Side-chain swaps in a minibinder against a Thermoprotei exosome protein

The target is an exosome protein from Thermoprotei, or possibly one domain of it, with this sequence: MRKIKAINIEISSIAHATEDPEKVLIAILNILPEDLRGIIRERIEYTDTYGHYKDPIRIYRIKIENNDAEKILSYILNRLSSSEKEILLLSLEDRYDPSTRKLFIRLSKQDAYKGEVSIGFDDDIIRIAVGISGAKNIKDLDNYLRSLIKK

The starting design is a minibinder of 87 residues: SKEELDVIVKIAKLNGKYYIKIIQGDEVAIYEAKSFKEAGRILLDFMDKINKNGYAFSESVLEAVRLLYRLHSGKVSNENVKKVILQ

The predicted pose of the binder on its target:
């Protein structure tokens, strides 16, 4: 039987020239289950490059392609407030790309630094891209995500 | 048991700004948001209030969230600010 499952997750964020890159790294770690933070801190990659005006930026990125992908997704979903869970579920049409089978979630980078997991509404965010296997439509995806939410 | 809060939410977007009207009985609140970020915060704060008071979200609230995202992405338009404000 084919089951819907998160099979990989990519997490990324940009440290802009005016930001402390270490604070951005902390923000990324704060949206992860505590038992994965050490391993991911060791394995997360970064690229130092330049923006449009030759300002230095650091791009943090990690891709996880094992069962920890679903664990991370579940952790994020359950850390969101009840209202934020509903906002995410009501906006799946704008977050899920059926051609790539990727679910995109944008989390507030500033709130993450403070230890909170919350939906980001701007461009200064932690970007989450979840590879979803087996989802045929938005209803299937909605049912899957609801199954990961405790209650 | 969770009763729905008897509330109507209407949204328009014009020139990058969002106009949100929240009607609860005889009480009417009208918000002008300069950006998607501000509009999202207004809706999120209102939903938090509903949830904290033990109510379920009415279909109007759920549809307002869907519409906010469709307006932001450009999939739909609703530029009739007068209808949002006056009705």
């Amino acid at each position: 039987m084919r089951k819907i499952k998160a099979i990989n997750i990519e997490i990324s964020s940009i440290a802009h020239a005016t930001e402390d890159p270490e604070k951005v790294l902390i923000a990324i770690l704060n949206i992860l289950p505590e038992d994965l933070r050490g391993i991911i801190r060791e394995r997360i990659e970064y690229t130092d490059t330049y923006g449009h005006y030759k300002d230095p930026i650091r791009i943090y990125r990690i891709k996880i392609e094992n069962n920890d992908a679903e664990k991370i997704l579940s952790y994020i979903l359950n850390r969101l407030s009840s209202s934020e869970k509903e906002i995410l579920l009501l906006s799946l049409e704008d977050r899920y790309d059926p051609s790539t089978r990727k679910l995109f979630i944008r989390l507030s980078k500033q709130d993450a630094y403070k230890g909170e997991v919350s939906i980001g509404f701007d461009d200064d965010i932690i970007r989450i891209a979840v590879g979803i296997s087996g989802a045929k439509n938005i209803k299937d995806l909605d049912n899957y995500l609801r199954s990961l939410i405790k209650k | 048991s969770k009763e729905e809060l008897d509330v109507i939410v209407k949204i328009a977007k014009l020139n990058g700004k969002y106009y949100i009207k929240i009607i609860q009985g005889d009480e009417v609140a009208i918000y002008e948001a300069k950006s998607f970020k501000e509009a999202g915060r207004i809706l999120l704060d209102f939903m938090d209030k509903i949830n904290k008071n033990g109510y379920a979200f009415s279909e109007s609230v759920l549809e307002a969230v869907r519409l906010l995202y469709r307006l932001h992405s450009g999939k739909v338009s609703n530029e009739n600010v007068k209808k949002v404000i006056l009705q």

The site on the target is a mostly helical stretch from Ser81 to Arg95, together with the loop residues Phe121 and Asp122. Its nonpolar Ile87, Leu90 and Phe121 lie among serines and acidic side chains. All structures and binding outcomes here are computational predictions, and none comes from an assay. Each round applies swaps to the working design, the best so far, and is compared with it. Swapped residues always belong to the binder.

Round 1. Leu44 to Ile, Tyr69 to Glu and Lys75 to His together rank far lower. In the starting design, first-helix Leu44 and second-helix Tyr69 both rest against target Ile87, while Lys75, in a loop, pairs with target Asp94. The variant has no reliable placement, but a carboxylate beside Ile87 and a weakened salt bridge are plausible costs.

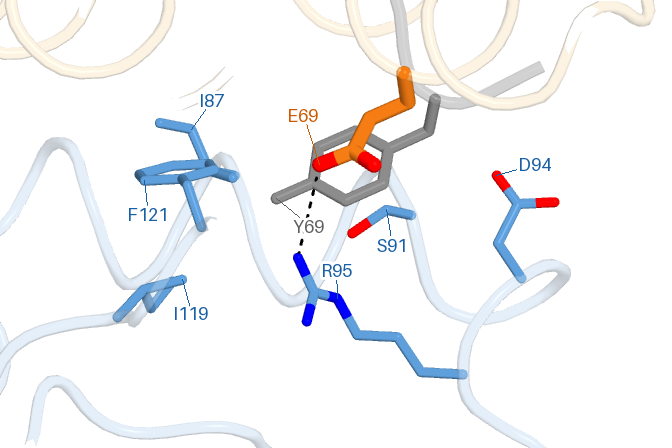
Tyr69 to Glu is shown with the old side chain in gray, the new one in orange, and target residues including Ile87, Ser91 and Arg95 in blue. Throughout, dashed lines are the polar contacts of just the one model drawn; only those that persist from model to model count as bonds in the text.

Round 2. Gly40 to Val, Asp48 to Tyr and Asn51 to Gln, all in the first helix, are expected to hurt greatly. Asp48 normally hydrogen-bonds to target Ser83, whereas Gly40 and Asn51 only graze the target. No dependable complex emerges, perhaps because larger side chains crowd a close approach.

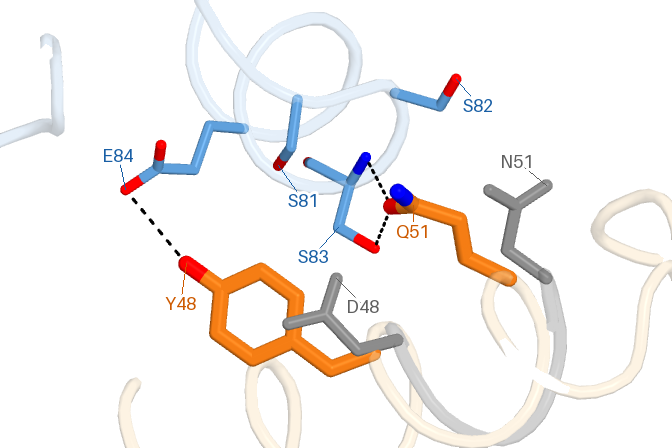
Asp48 to Tyr and Asn51 to Gln appear beside target Ser81, Ser82, Ser83 and Glu84.

Round 3. With Phe36 to Tyr, Leu44 to Glu and Lys75 to Arg, the design underperforms badly in silico. First-helix Phe36 ordinarily meets target Phe121, and Leu44 covers target Ser83, Glu84 and Ile87. The new contacts are uncertain, but glutamate seems ill suited to a spot between an acid and a hydrocarbon side chain.

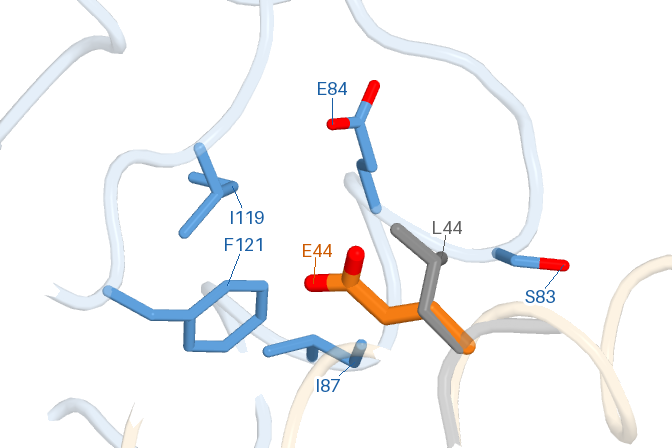
Leu44 to Glu is overlaid on the earlier design's pose, with target Ser83, Glu84 and Ile87.

Round 4. Phe36 to His, Gly40 to Val and Val65 to Asn are predicted to destabilize the complex severely. Val65, in the second helix, lies against target Ile87 and Leu90. Polar replacements for it and Phe36 probably spoil nonpolar packing, although the variant cannot be positioned with confidence.

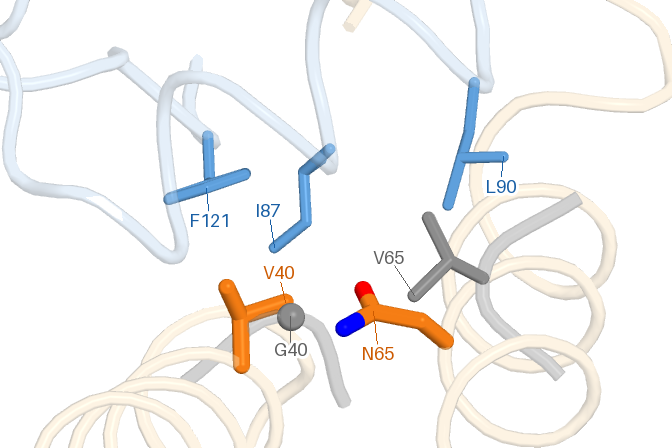
Val65 to Asn and Gly40 to Val are drawn with target Ile87, Leu90 and Phe121.

Round 5. The combination of Asp48 to Arg, Phe57 to Glu and Arg70 to Glu ranks far lower. The loop residue Phe57 normally leans on target Ser83 and Glu86, and second-helix Arg70 forms a salt bridge with target Glu93. The binding mode is unresolved, but in the old arrangement each new glutamate would face an acid, suggesting repulsion.

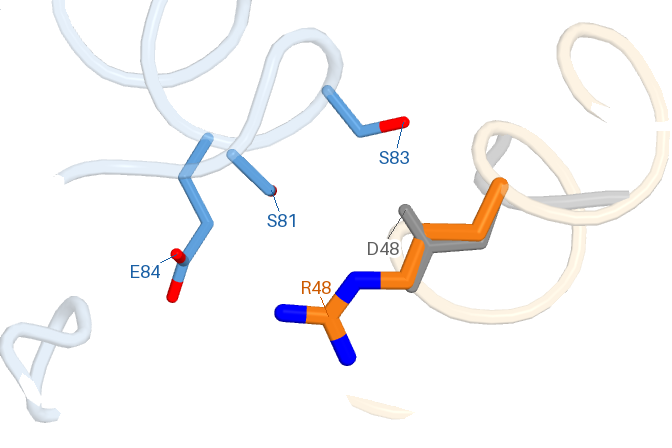
Asp48 to Arg is superimposed on the earlier pose, near target Ser81, Ser83 and Glu84.

Round 6. Gly40 to Val, Arg41 to Gln and Val65 to Leu underperform by a wide margin in silico. Gly40 and Arg41 only brush target Phe121, and leucine preserves the nonpolar character that Val65 offers target Ile87 and Leu90. Extra bulk at position 40 or 65 may be responsible, but there is no trustworthy structure to check.

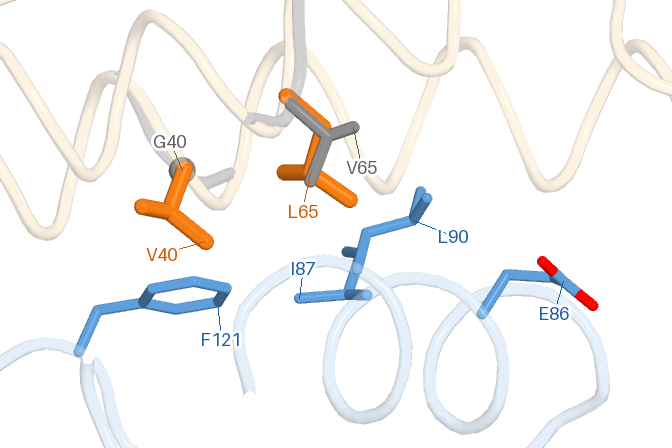
Val65 to Leu and Gly40 to Val are laid onto the earlier pose, with target Ile87, Leu90 and Phe121.

Round 7. Swapping Lys37 to Ile, Val65 to Ala and Tyr69 to Glu is expected to hurt severely. First-helix Lys37 normally touches target Phe121 and forms a salt bridge with target Asp122, which isoleucine cannot supply. The other swaps would strip nonpolar surface from around target Ile87. No convincing pose results.

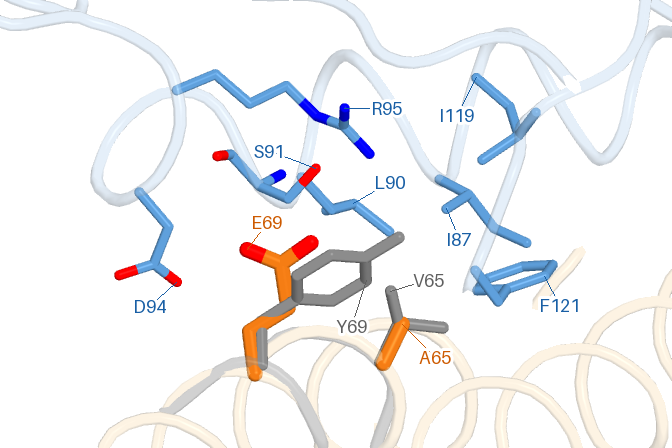
Tyr69 to Glu and Val65 to Ala appear with target Ile87, Leu90, Ser91 and Arg95.

Round 8. A variant carrying Phe36 to Tyr, Leu62 to Glu and Tyr69 to Thr ranks far lower. Leu62, in the second helix, sits against target Leu90. Glutamate there would approach an acidic surface, and threonine probably lacks the reach of the Tyr69 ring, though the variant's placement is too uncertain to confirm either idea.

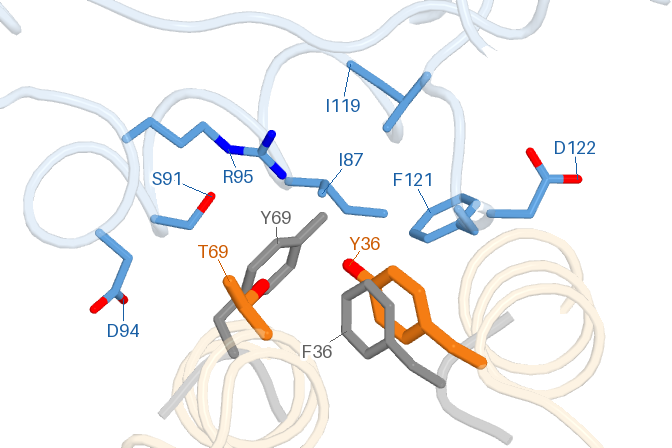
Tyr69 to Thr and Phe36 to Tyr are shown with target Ile87, Ser91, Arg95 and Phe121.

Round 9. Gln24 to Val, Leu62 to Lys and Tyr69 to Phe rank higher, and all three enter the working design. Phe69 keeps the contact with target Ile87 and Ser91 but gives up the hydrogen bond to target Arg95, so the hydroxyl appears dispensable. Lys62 still lies against target Leu90, and its charge may suit the nearby acids. Position 24, in the second strand, has no persistent target contact before or after. The gain cannot be assigned to one swap.

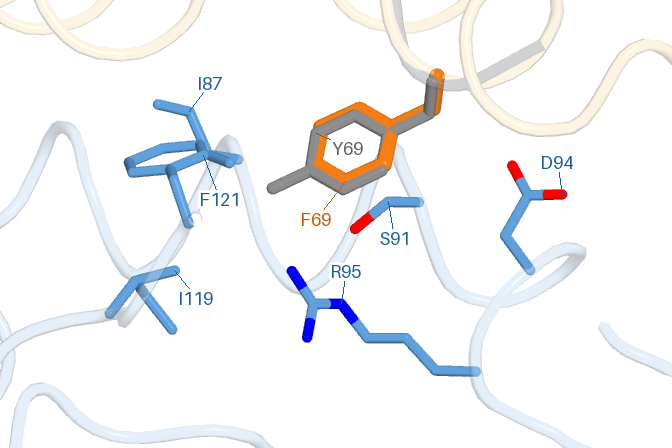
Tyr69 to Phe is drawn among target Ile87, Ser91, Asp94 and Arg95.

Round 10. Phe36 to Tyr, Asp48 to Gly and Phe69 to Gln are predicted to destabilize the complex greatly. Glycine has no side chain to bond with target Ser83, and glutamine replaces the ring on target Ile87 with a flexible polar group. Either could help explain why no reliable complex is obtained.

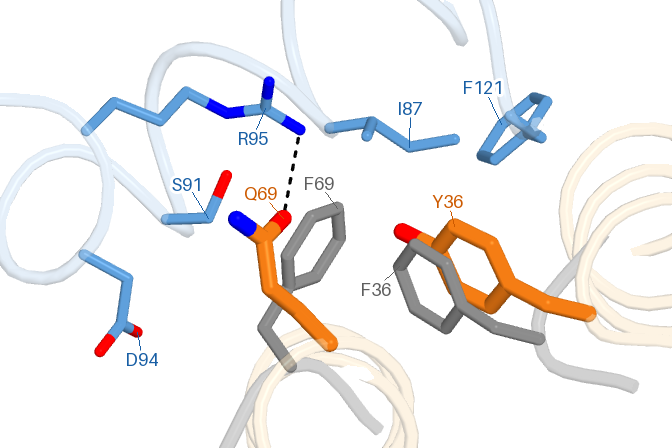
Phe69 to Gln and Phe36 to Tyr appear near target Ile87, Ser91 and Phe121.

Round 11. With Phe36 to Ser and Asp48 to Glu, the design ranks far lower. Ser36 hydrogen-bonds to the backbone of target Phe121 in place of the ring contact, while Glu48 merely skims target Ser81 and Ser83. Binder Lys37 loses its hold on target Phe121 and Asp122, and binder Met47 its backbone bond to Ser83. New contacts from binder Arg66, Leu68 and Arg70 evidently do not compensate.

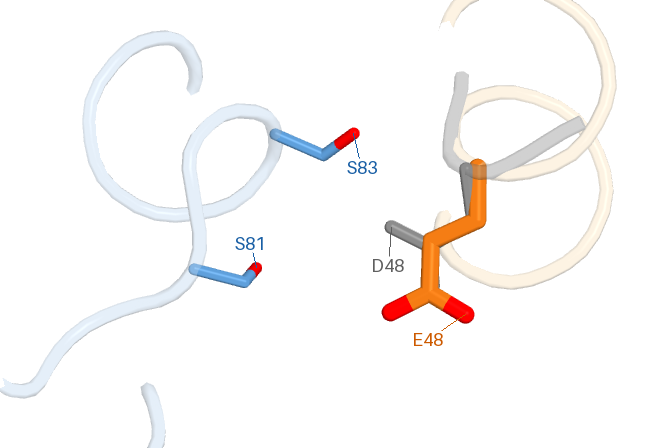
Asp48 to Glu is shown beside target Ser81 and Ser83.

Round 12. Met47 to Phe and Asn51 to Asp, both in the first helix, strongly underperform in silico. Met47 spans target Ser83, Glu86 and Ile87; phenylalanine keeps the backbone bond to Ser83 but lies against target Leu90 instead. Binder Phe57 also leaves Ser83, while position 51 stays peripheral. A rigid ring may fit here less well than flexible methionine.

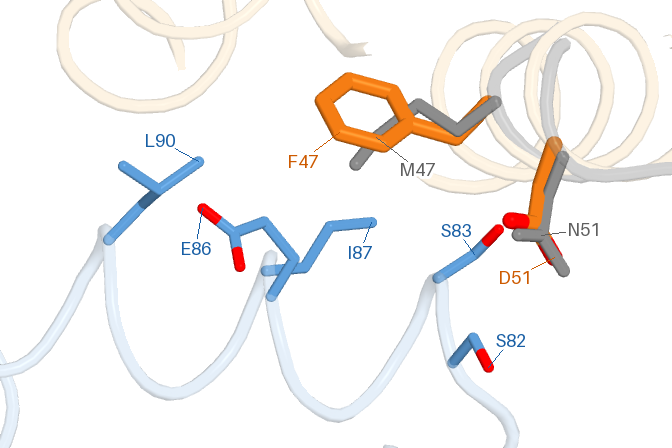
Met47 to Phe and Asn51 to Asp are drawn with target Ser83, Glu86, Ile87 and Leu90.

Round 13. Lys21 to Glu, Phe69 to Leu and Ser73 to Leu are expected to hurt a great deal. Leu69 meets target Asp94 rather than Ile87 and Ser91, and binder Phe57 slips off target Ser83, although binder Arg66 and Arg70 gain polar contacts. Position 21, in the second strand, stays off the interface, and second-helix position 73 still only grazes Asp94. Nonpolar character alone may be insufficient at position 69.

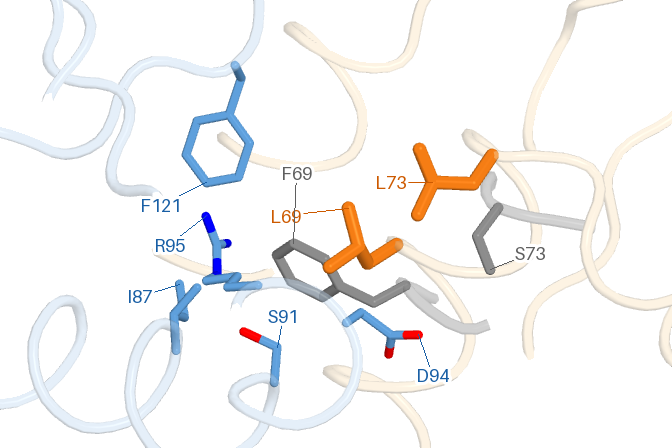
Phe69 to Leu and Ser73 to Leu appear with target Ile87, Ser91 and Asp94.

Round 14. Asn51 to Asp, His72 to Lys and Ser77 to Thr outperform the working design in silico and are kept. Asp51, like asparagine, only brushes target Ser82 and Ser83. Neither second-helix position 72 nor loop position 77 has a lasting target contact, so the contacts do not explain the gain. The tolerance of Asp51 here points to Phe47 as the likelier liability in round 12.

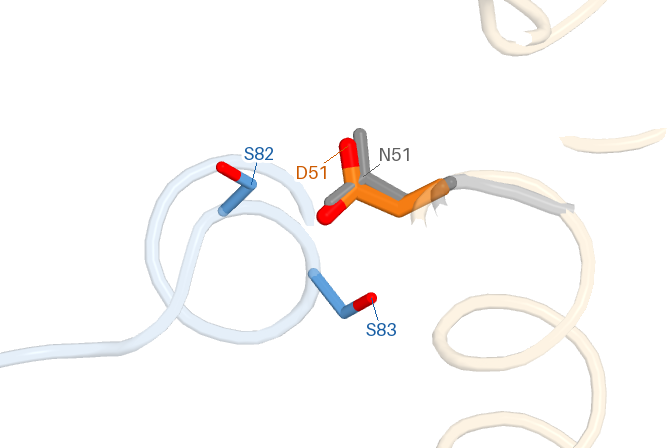
Asn51 to Asp is shown next to target Ser82 and Ser83.

Round 15. Phe46 to Leu and Asp48 to Asn, in the first helix, are predicted to stabilize the complex, and both are carried forward. Asn48 retains the side-chain and backbone hydrogen bonds to target Ser83, while position 46 remains outside the interface. Shedding a negative charge near an acidic surface might help, but its effect is not separated from that of Leu46.

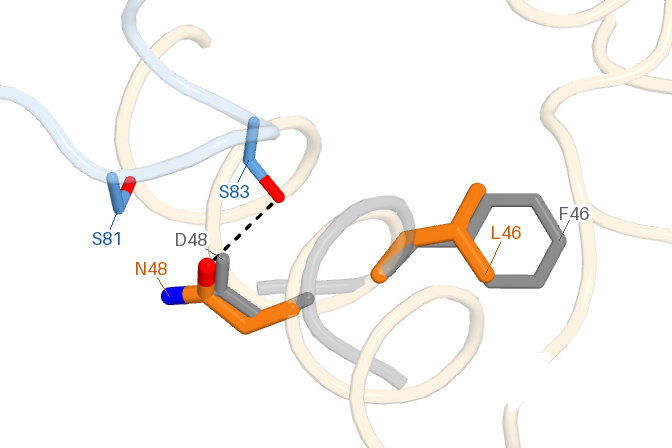
Asp48 to Asn and Phe46 to Leu are drawn with target Ser81 and Ser83.

Round 16. The pair Lys62 to Glu and Phe69 to His ranks far lower. Glu62 still touches target Leu90 but brings its charge close to target Glu86. His69 keeps target Ser91, adds Asp94 and hydrogen-bonds to Arg95, yet loses Ile87. Binder Ser73 gains a bond to Asp94, and binder Met47 leaves Glu86. Repulsion and lost nonpolar contact plausibly outweigh the new hydrogen bonds.

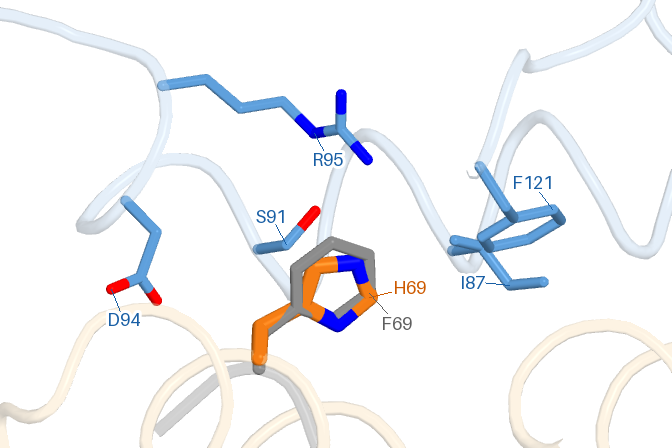
Phe69 to His appears among target Ile87, Ser91, Asp94 and Arg95.

Round 17. Phe36 to Ala, Lys62 to Leu and Phe69 to Ile underperform heavily in silico. The variant has no dependable placement. Since Leu62 is compatible with the starting complex, suspicion falls mainly on removing the rings that meet target Phe121 and Ile87.

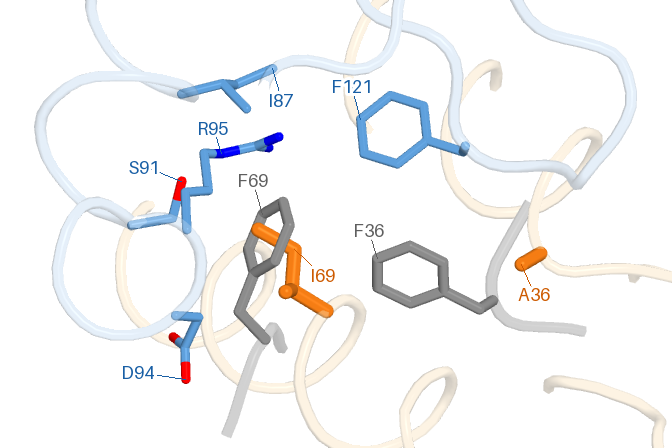
Phe69 to Ile and Phe36 to Ala are shown with target Ile87, Ser91 and Phe121.

Round 18. Ser1 to Asn, Asn48 to Asp and Lys62 to Arg leave the ranking about level and are not adopted. Asp48 bonds to target Ser83 as asparagine does, Arg62 keeps the contact with target Leu90, and binder Ser73 gains a bond to target Asp94. The terminal residue stays off the interface. Unless effects cancel, the charge at position 48 matters little, which tempers the reading of round 15.

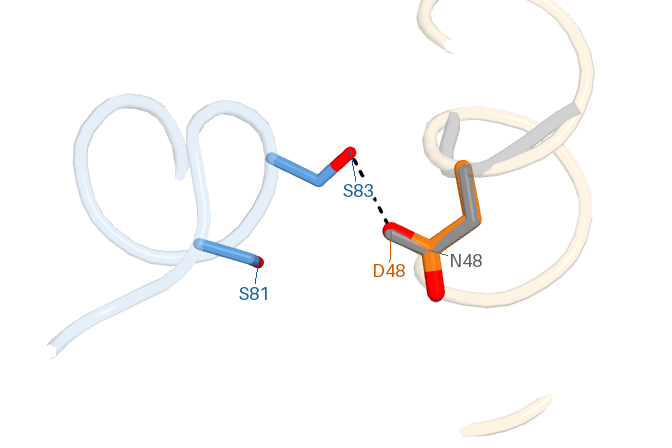
Asn48 to Asp is drawn beside target Ser81 and Ser83.

Round 19. Phe57 to Gln, Lys62 to Phe and Arg66 to Leu are predicted to destabilize the complex severely. Lys62 and second-helix Arg66 both normally lie against target Leu90. Their replacements remove positive charge facing an acidic site, and Gln57 removes the ring on target Ser83 and Glu86. Without a credible pose, these remain only possible causes.

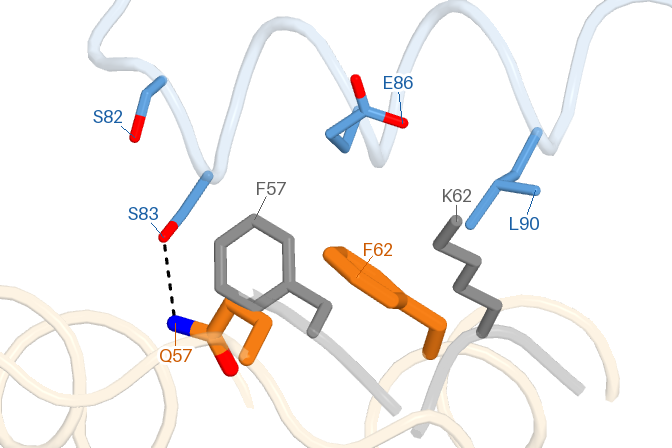
Lys62 to Phe and Phe57 to Gln appear with target Ser83, Glu86 and Leu90.

The best design overall is that of round 15, which ranks far higher than the start and has a confidently predicted interface. It carries Gln24 to Val, Phe46 to Leu, Asp48 to Asn, Asn51 to Asp, Leu62 to Lys, Tyr69 to Phe, His72 to Lys and Ser77 to Thr.

Its sequence is: SKEELDVIVKIAKLNGKYYIKIIVGDEVAIYEAKSFKEAGRILLDLMNKIDKNGYAFSESVKEAVRLLFRLKSGKVTNENVKKVILQ

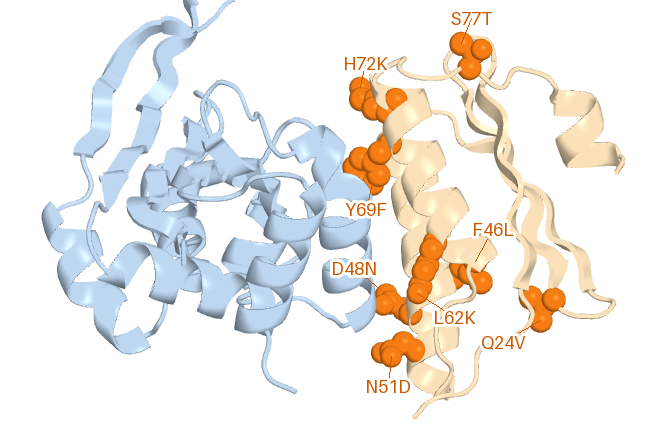
The whole final complex is shown with the target in pale blue, the binder in pale orange, and side chains that differ from the start as orange spheres.

The predictions favor a binder that covers the target's nonpolar residues with closely fitting side chains. Binder Leu44, Met47, Val65 and Phe69 surround target Ile87, Val65 also meets target Leu90, and Phe36 meets target Phe121. At position 69, phenylalanine or tyrosine is preferred, and keeping contact with Ile87 appears to matter more than bonding to target Arg95. Target Ser83 is best served by asparagine or aspartate at binder position 48, supported by the Met47 backbone and the Phe57 ring.

Around this core, the predictions favor positive charge. Binder Lys37, Arg70 and Lys75 pair with target Asp122, Glu93 and Asp94, respectively, while Arg66 and a lysine or arginine at position 62 rest on target Leu90. The rankings argue against glutamate at binder positions 44, 48, 57, 62, 69 and 70, replacing Phe36 or Val65, phenylalanine at 47, and valine at 40. Because every round combines swaps, these preferences are inferences from groups of changes.